Mutating a Helical Minibinder Against a Response Regulator

The target is a two-component system response regulator from the DPANN group, possibly one domain of it: MHSKIMIVDDEEDTVGLIKTLLKKEGYDVVTASSASECLKRLKEDGIDLILLDILMPEMSGRDLCIKLRKSREPYRGKIIYLSVIELLEYRKKYGKEELQKLNISDYITKPFDNRDLIRRVNAILA

The starting binder has 78 residues: QRRLSPREAKEQERRFLREWRRLARKYNVALRGLRRAERKKGRARSRRERRRYSRQVDEILDELNALGHRMRELARQQ

Here is the predicted structure of the unmutated complex.
Amino acid sequence: MHSKIMIVDDEEDTVGLIKTLLKKEGYDVVTASSASECLKRLKEDGIDLILLDILMPEMSGRDLCIKLRKSREPYRGKIIYLSVIELLEYRKKYGKEELQKLNISDYITKPFDNRDLIRRVNAILA
Amino acid sequence: QRRLSPREAKEQERRFLREWRRLARKYNVALRGLRRAERKKGRARSRRERRRYSRQVDEILDELNALGHRMRELARQQ
Repeated sequence: MHSKIMIVDDEEDTVGLIKTLLKKEGYDVVTASSASECLKRLKEDGIDLILLDILMPEMSGRDLCIKLRKSREPYRGKIIYLSVIELLEYRKKYGKEELQKLNISDYITKPFDNRDLIRRVNAILA
Repeated sequence: QRRLSPREAKEQERRFLREWRRLARKYNVALRGLRRAERKKGRARSRRERRRYSRQVDEILDELNALGHRMRELARQQ
């Protein structure tokens, strides 16, 4: 049985890269190009990990994450943020404890090192 | 340890942005190439053709990793 990972990111080319990397590792991968699509797919599939872009049009990944964690039927799986925003900058704006309060497992800055991305995903799903 | 003058700081920023944009363009071209190679791999009708596109995918992944590494190092120096 393979862990299932959802990539939530509106940039198709970046999604393509992440999907290629994760499939080579043997993961099942689904994608969502928006917050709305993410919510729809979560009704359909058991998802073990969401790789979530913060900067998205309409609803940011942060707003989506809040919705996922605080809904009537919360998503209880793992979330890793992927962002061009550096971790220190994020903490400065939202506070040091927000990642813990939202149960975010890791914060990966774009552009990422391909092996580092895979190592960090493997660690979270191990 | 000498702090940069306003003129020197502005010049350093200009050099950084020029190099960053150069690397970012190459990175984005490579990303589009990866998508095309993956589509061709998915449409391959023979083992030989599939292996050819798989090798192309691997080469592009190496290029993306090198470019990404260069961009992260450049940002660290800023």

The site includes a target helix bearing acidic E12 and D13, hydrophobic L17 and L21, polar T20 and basic K24, together with the target segment T109 to N114 and loop residue E86. The binder presents two helices to this surface. All structures and binding effects here are computed predictions, not experimental findings. Each variant is made from and compared with the reference, the best design so far, and mutations always refer to the binder.

The first variant is L31I, in helix 1, where the leucine rests against target D13 and L17. Following this mutation, the target is predicted to be bound far worse than by the reference. No reliable complex emerges. Isoleucine is also hydrophobic but branches nearer the backbone, so shape probably matters here.

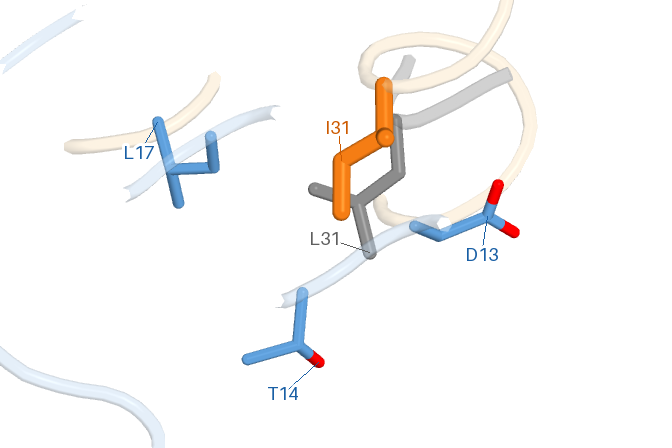
L31I beside target D13, T14 and L17, with the old side chain gray, the new one orange and target residues blue. Dashes in these pictures mark polar contacts in a single prediction; some don't hold up in repeat predictions, and the text doesn't count them.

In helix 2, N65E replaces an asparagine that touches target N114 and hydrogen-bonds to its backbone. Introduced into the binder, it leaves predicted affinity roughly conserved and is not kept. The glutamate still touches N114 and forms a salt bridge with target R115, but the lost hydrogen bond and repulsion from target D113 may offset this.

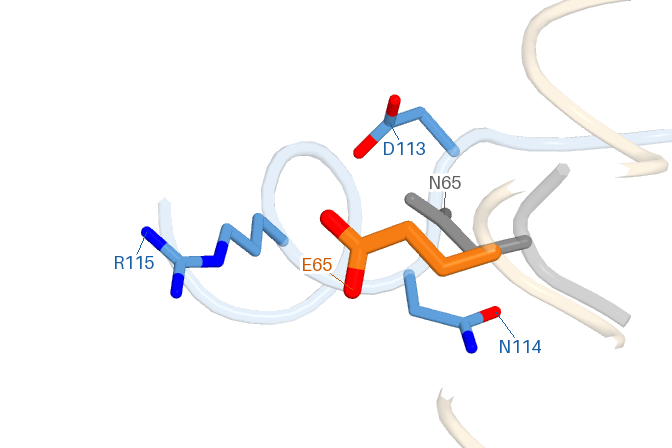
N65E with target D113, N114 and R115.

R3K alters a loop residue with no lasting target contact. Predicted affinity stays about the same, and the reference stands. The lysine also finds no partner.

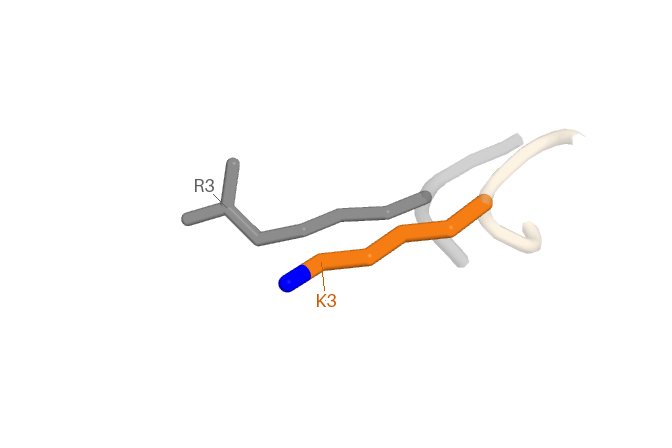
R3K, with no target residue close enough to draw.

Y27L/E38S changes two helix 1 residues: the tyrosine lies against target P111, and the glutamate touches and hydrogen-bonds to target T20. The computed binding outlook is strongly negative. The binder can no longer be placed with confidence. Both shorter side chains may fail to reach their partners, but their effects cannot be separated.

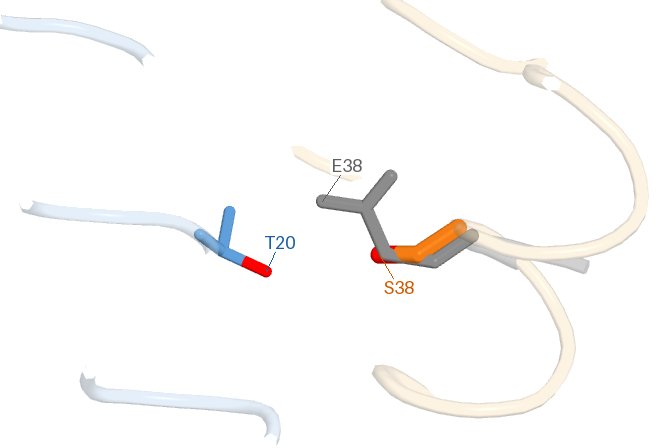
E38S with target T20.

N65G removes the side chain that hydrogen-bonds to the backbone of target N114. Modelled binding improves, and this variant becomes the reference. Glycine only grazes N114, but binder H69 gains a hydrogen bond to target D113, while binder R72 forms a salt bridge with target E86 and meets target T109. Removing bulk plausibly lets helix 2 settle into these contacts.

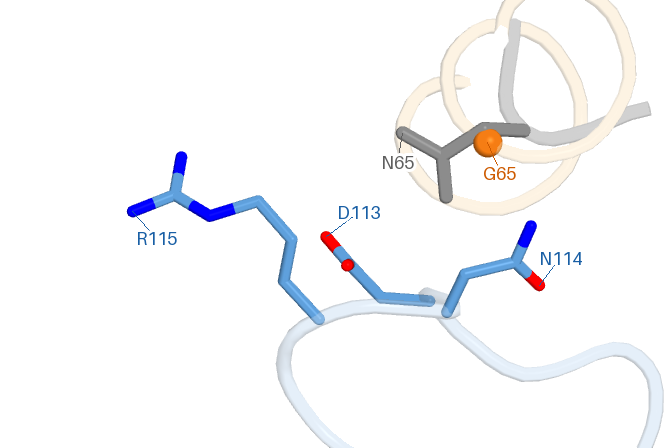
N65G with target D113, N114 and R115.

Y27L/R35D replaces the tyrosine that began against target P111 and a helix 1 arginine that forms salt bridges with target E12 and D13. Following these mutations, the target is expected to be bound far worse. No dependable arrangement is found. Aspartate probably repels the acidic pair, though Y27L may contribute.

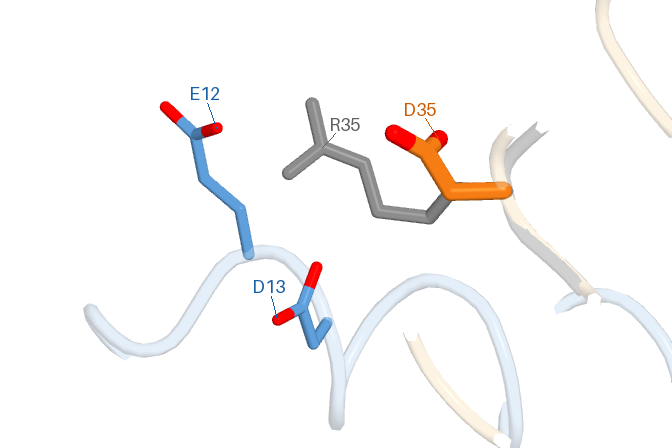
R35D laid onto the earlier design's pose, with target E12 and D13.

R72H changes the helix 2 arginine that pairs with target E86, contacts target T109, P111 and F112, and hydrogen-bonds to the P111 backbone. The mutation gives a predicted affinity that is severely compromised. Histidine merely brushes P111, and binder R35 and L61 lose packing against target D13 and L21, respectively. The shorter, mostly neutral ring seems unable to match arginine's reach.

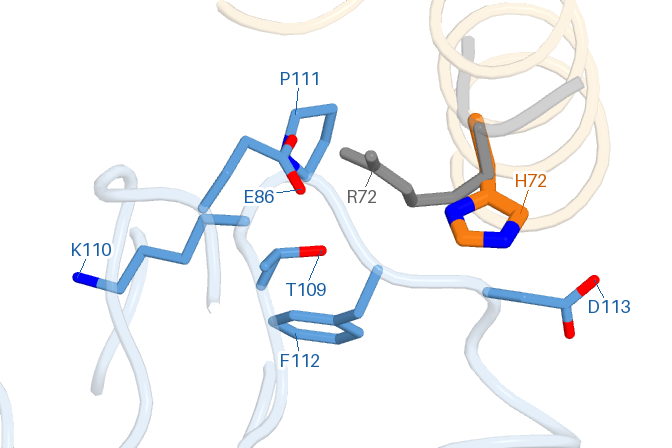
R72H with target E86 and T109 through D113.

L61Y replaces a helix 2 leucine seated among target T20, L21 and K24, whose backbone hydrogen-bonds to target N114. Predicted affinity goes down sharply. The binder's placement becomes uncertain, perhaps because the aromatic ring is too large for this space.

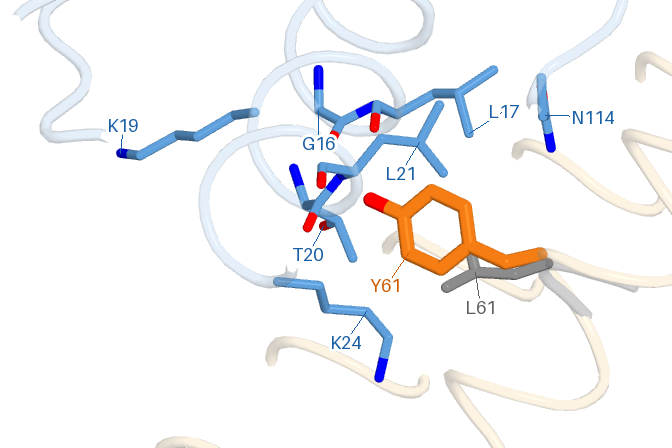
L61Y laid onto the earlier design's pose, with target residues including T20, L21, K24 and N114.

L34Y/G68N alters a helix 1 leucine resting on target L17 and a helix 2 glycine skimming target F112 and D113. The predicted outlook for binding is very poor. No convincing complex forms. Both mutations add bulk, and either could crowd the interface.

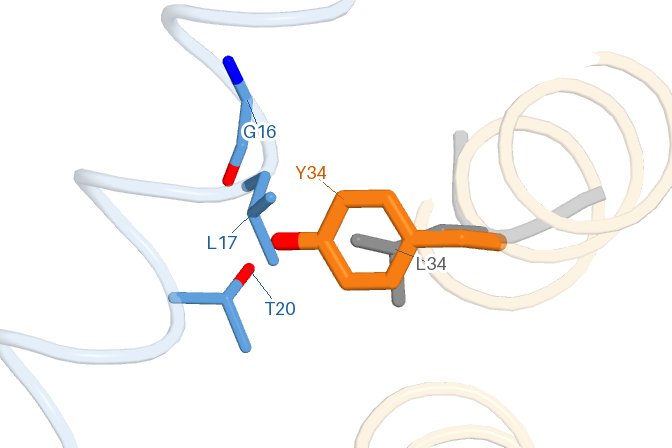
L34Y laid onto the earlier design's pose, with target G16, L17 and T20.

R50Y/A75K lies in helix 2, where the arginine has no stable target contact and the alanine scarcely reaches target E86. Computed binding improves over the reference, and both mutations are carried forward. K75 lies against E86 and forms a salt bridge with it, although binder R72 loses its hydrogen bond to target P111. Since Y50 makes no lasting contact, the new charge pair is the likelier cause, but neither mutation is tested alone.

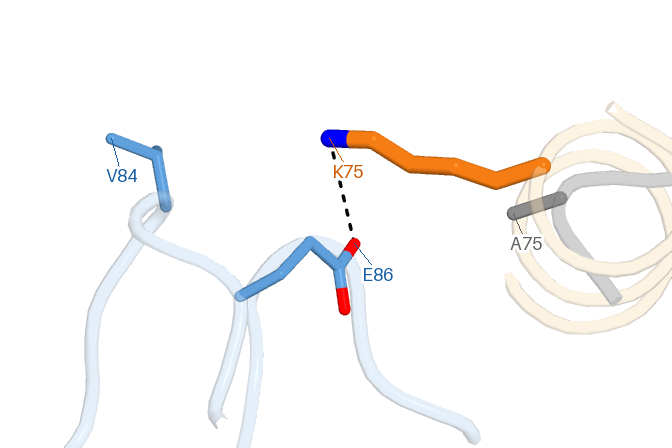
A75K with target V84 and E86.

R35E reverses the charge of the arginine paired with target E12 and D13. Following this mutation, the target is predicted to be held far more weakly. Glutamate keeps neither contact, and binder R72 shifts from target E86 and T109 toward D113 and the F112 backbone. This single mutation suggests that the acidic pair needs a positive partner.

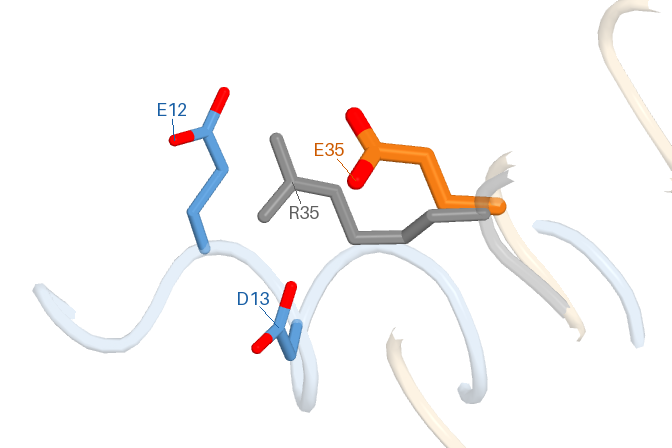
R35E with target E12 and D13.

E38R/G65A replaces the glutamate hydrogen-bonded to target T20 and the glycine grazing target N114. Introduced together, they greatly compromise modelled affinity. R38 keeps a hydrogen bond to T20 and touches target G16, while A65 rests on N114. However, binder R35 loses its salt bridge to target E12 and its packing against D13, and binder R72 loses its bridge to target E86. Either larger side chain might displace the helices.

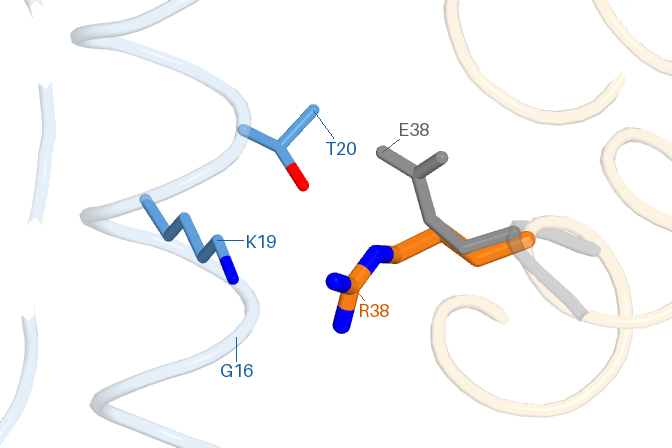
E38R with target G16, K19 and T20.

R72E acts on the arginine that now bridges to target E86 and lies against target T109, P111 and F112. Predicted affinity falls steeply. Glutamate makes only glancing contact with target P111, F112 and D113. As with histidine, lost length and positive charge probably matter, here in already acidic surroundings.

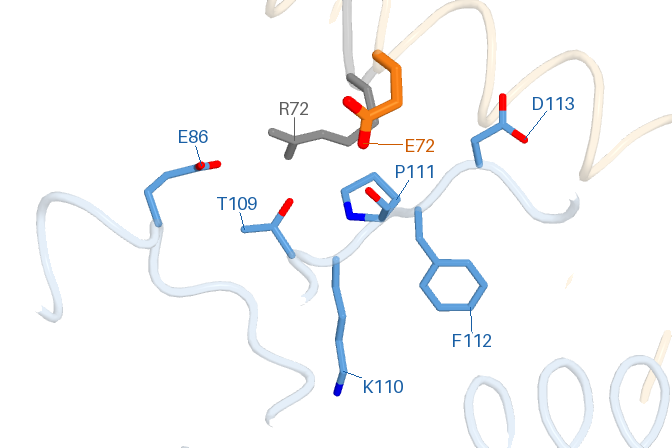
R72E with target E86 and T109 through D113.

P6R changes an early helix 1 residue that does not engage the target. The computed binding outlook is about neutral, and the mutation is not kept. Arginine likewise forms no lasting contact.

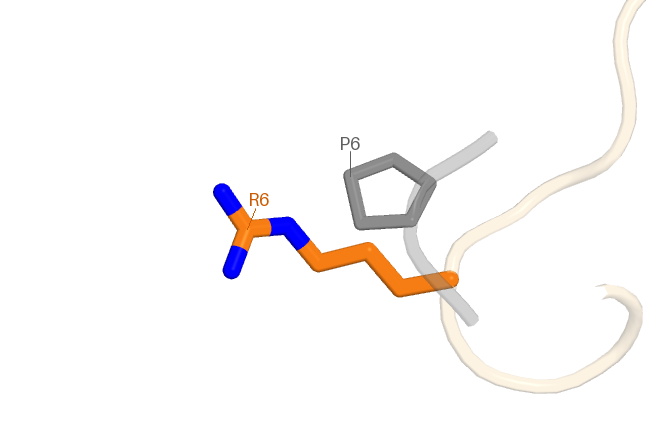
P6R, with no target residue close enough to draw.

L31E puts a charge in place of the leucine against target D13 and L17. Modelled binding deteriorates greatly versus the reference. There is no trustworthy pose. A carboxylate probably suits neither neighbor, and together with L31I this suggests a need for both leucine's shape and its hydrophobicity.

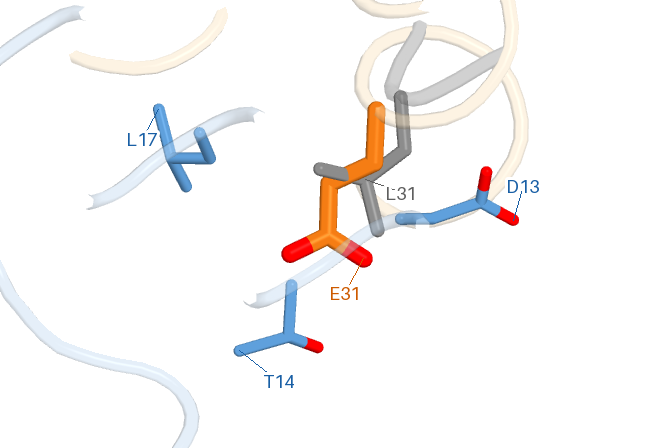
L31E with target D13, T14 and L17.

G68A adds a methyl group where glycine lightly touches target F112. Following this mutation, the target is predicted to be bound better, and the variant becomes the reference. Alanine only brushes target P111 and F112, and binder R72 loses its E86 salt bridge and T109 contact on the target. The contacts thus do not explain the gain; alanine may instead stabilize helix 2.

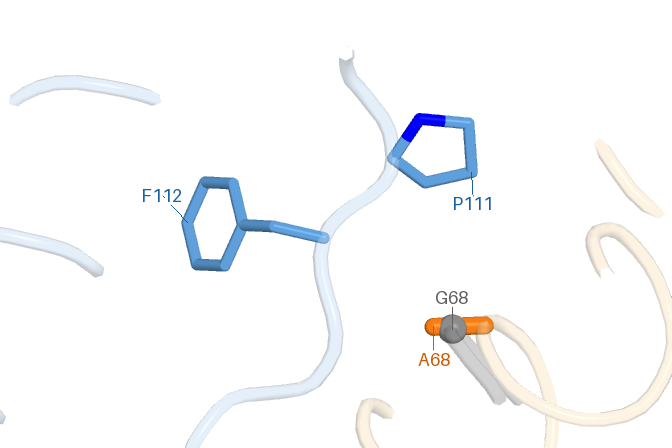
G68A with target P111 and F112.

E49A removes a helix 2 charge that has no regular target partner. It gives a predicted affinity that is essentially conserved, so the reference stays. Alanine also remains out of contact.

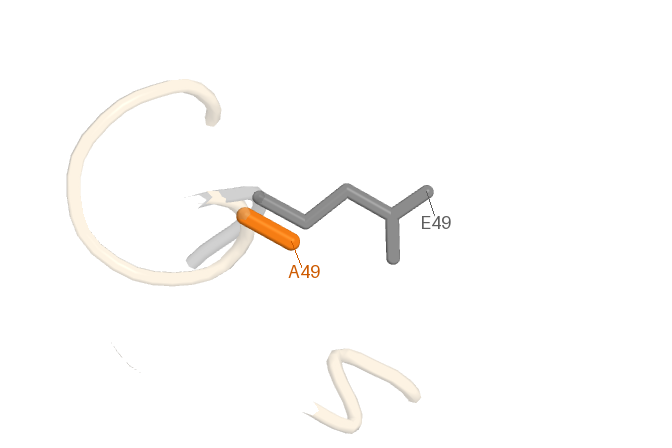
E49A, with no target residue close enough to draw.

R32T/L34S alters a helix 1 arginine that just reaches target D13 and the leucine against target L17. Predicted affinity drops far below that of the reference. The complex cannot be modelled reliably. Losing hydrophobic cover over L17 is a plausible cause, though R32T may share responsibility.

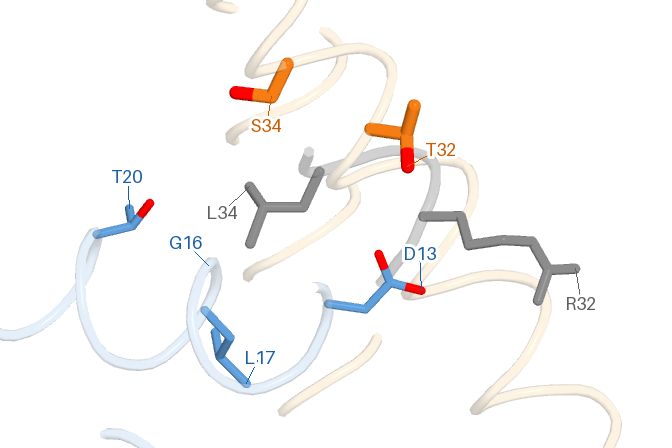
R32T/L34S laid onto the earlier design's pose, with target D13, G16, L17 and T20.

K10A shortens a helix 1 lysine with no persistent target contact. The expected effect on binding is about neutral, and the reference is unchanged. Alanine is similarly uninvolved in the interface.

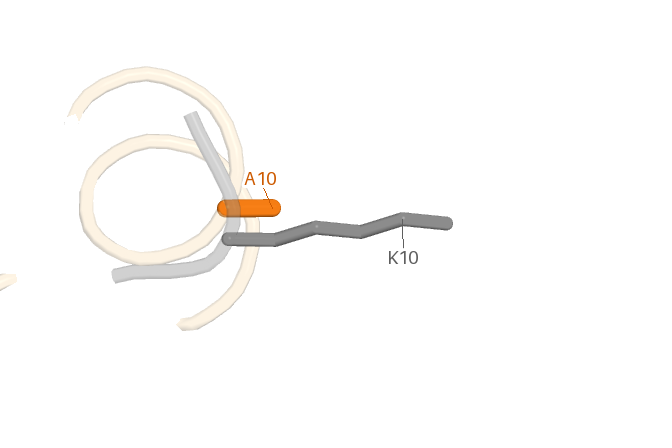
K10A, with no target residue close enough to draw.

The best design is therefore N65G/R50Y/A75K/G68A, which has a confidently modelled interface and is predicted to bind far better than the start: QRRLSPREAKEQERRFLREWRRLARKYNVALRGLRRAERKKGRARSRREYRRYSRQVDEILDELGALAHRMRELKRQQ

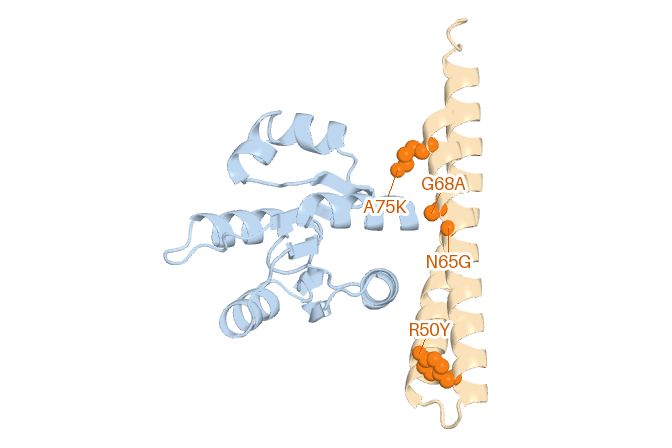
The final complex, with the target pale blue, the binder pale orange and side chains that differ from the start as orange spheres.

Against the target helix, the predictions favor a leucine core: binder L31, L34 and L64 on target L17, and binder L61 on target T20 and K24. Around it, binder R35 pairs with target E12 and D13, binder E38 hydrogen-bonds to target T20, and binder D58 pairs with target K24. At the target loops, binder W20 and M71 cover P111, binder R72 reaches the P111 backbone, and binder K75 pairs with E86. Single mutations support leucine at 31 and 61 and a long, positive side chain at 35 and 72. Evidence for binder positions 34, 38 and 75 comes only from paired mutations, and 20, 58, 64 and 71 are untested.

The predictions also favor small residues where helix 2 passes target P111 to N114, specifically glycine at 65 and alanine at 68. They disfavor acidic residues at binder positions 31, 35 and 72, isoleucine at 31, tyrosine at 61 and histidine at 72, while single mutations away from the interface make little predicted difference.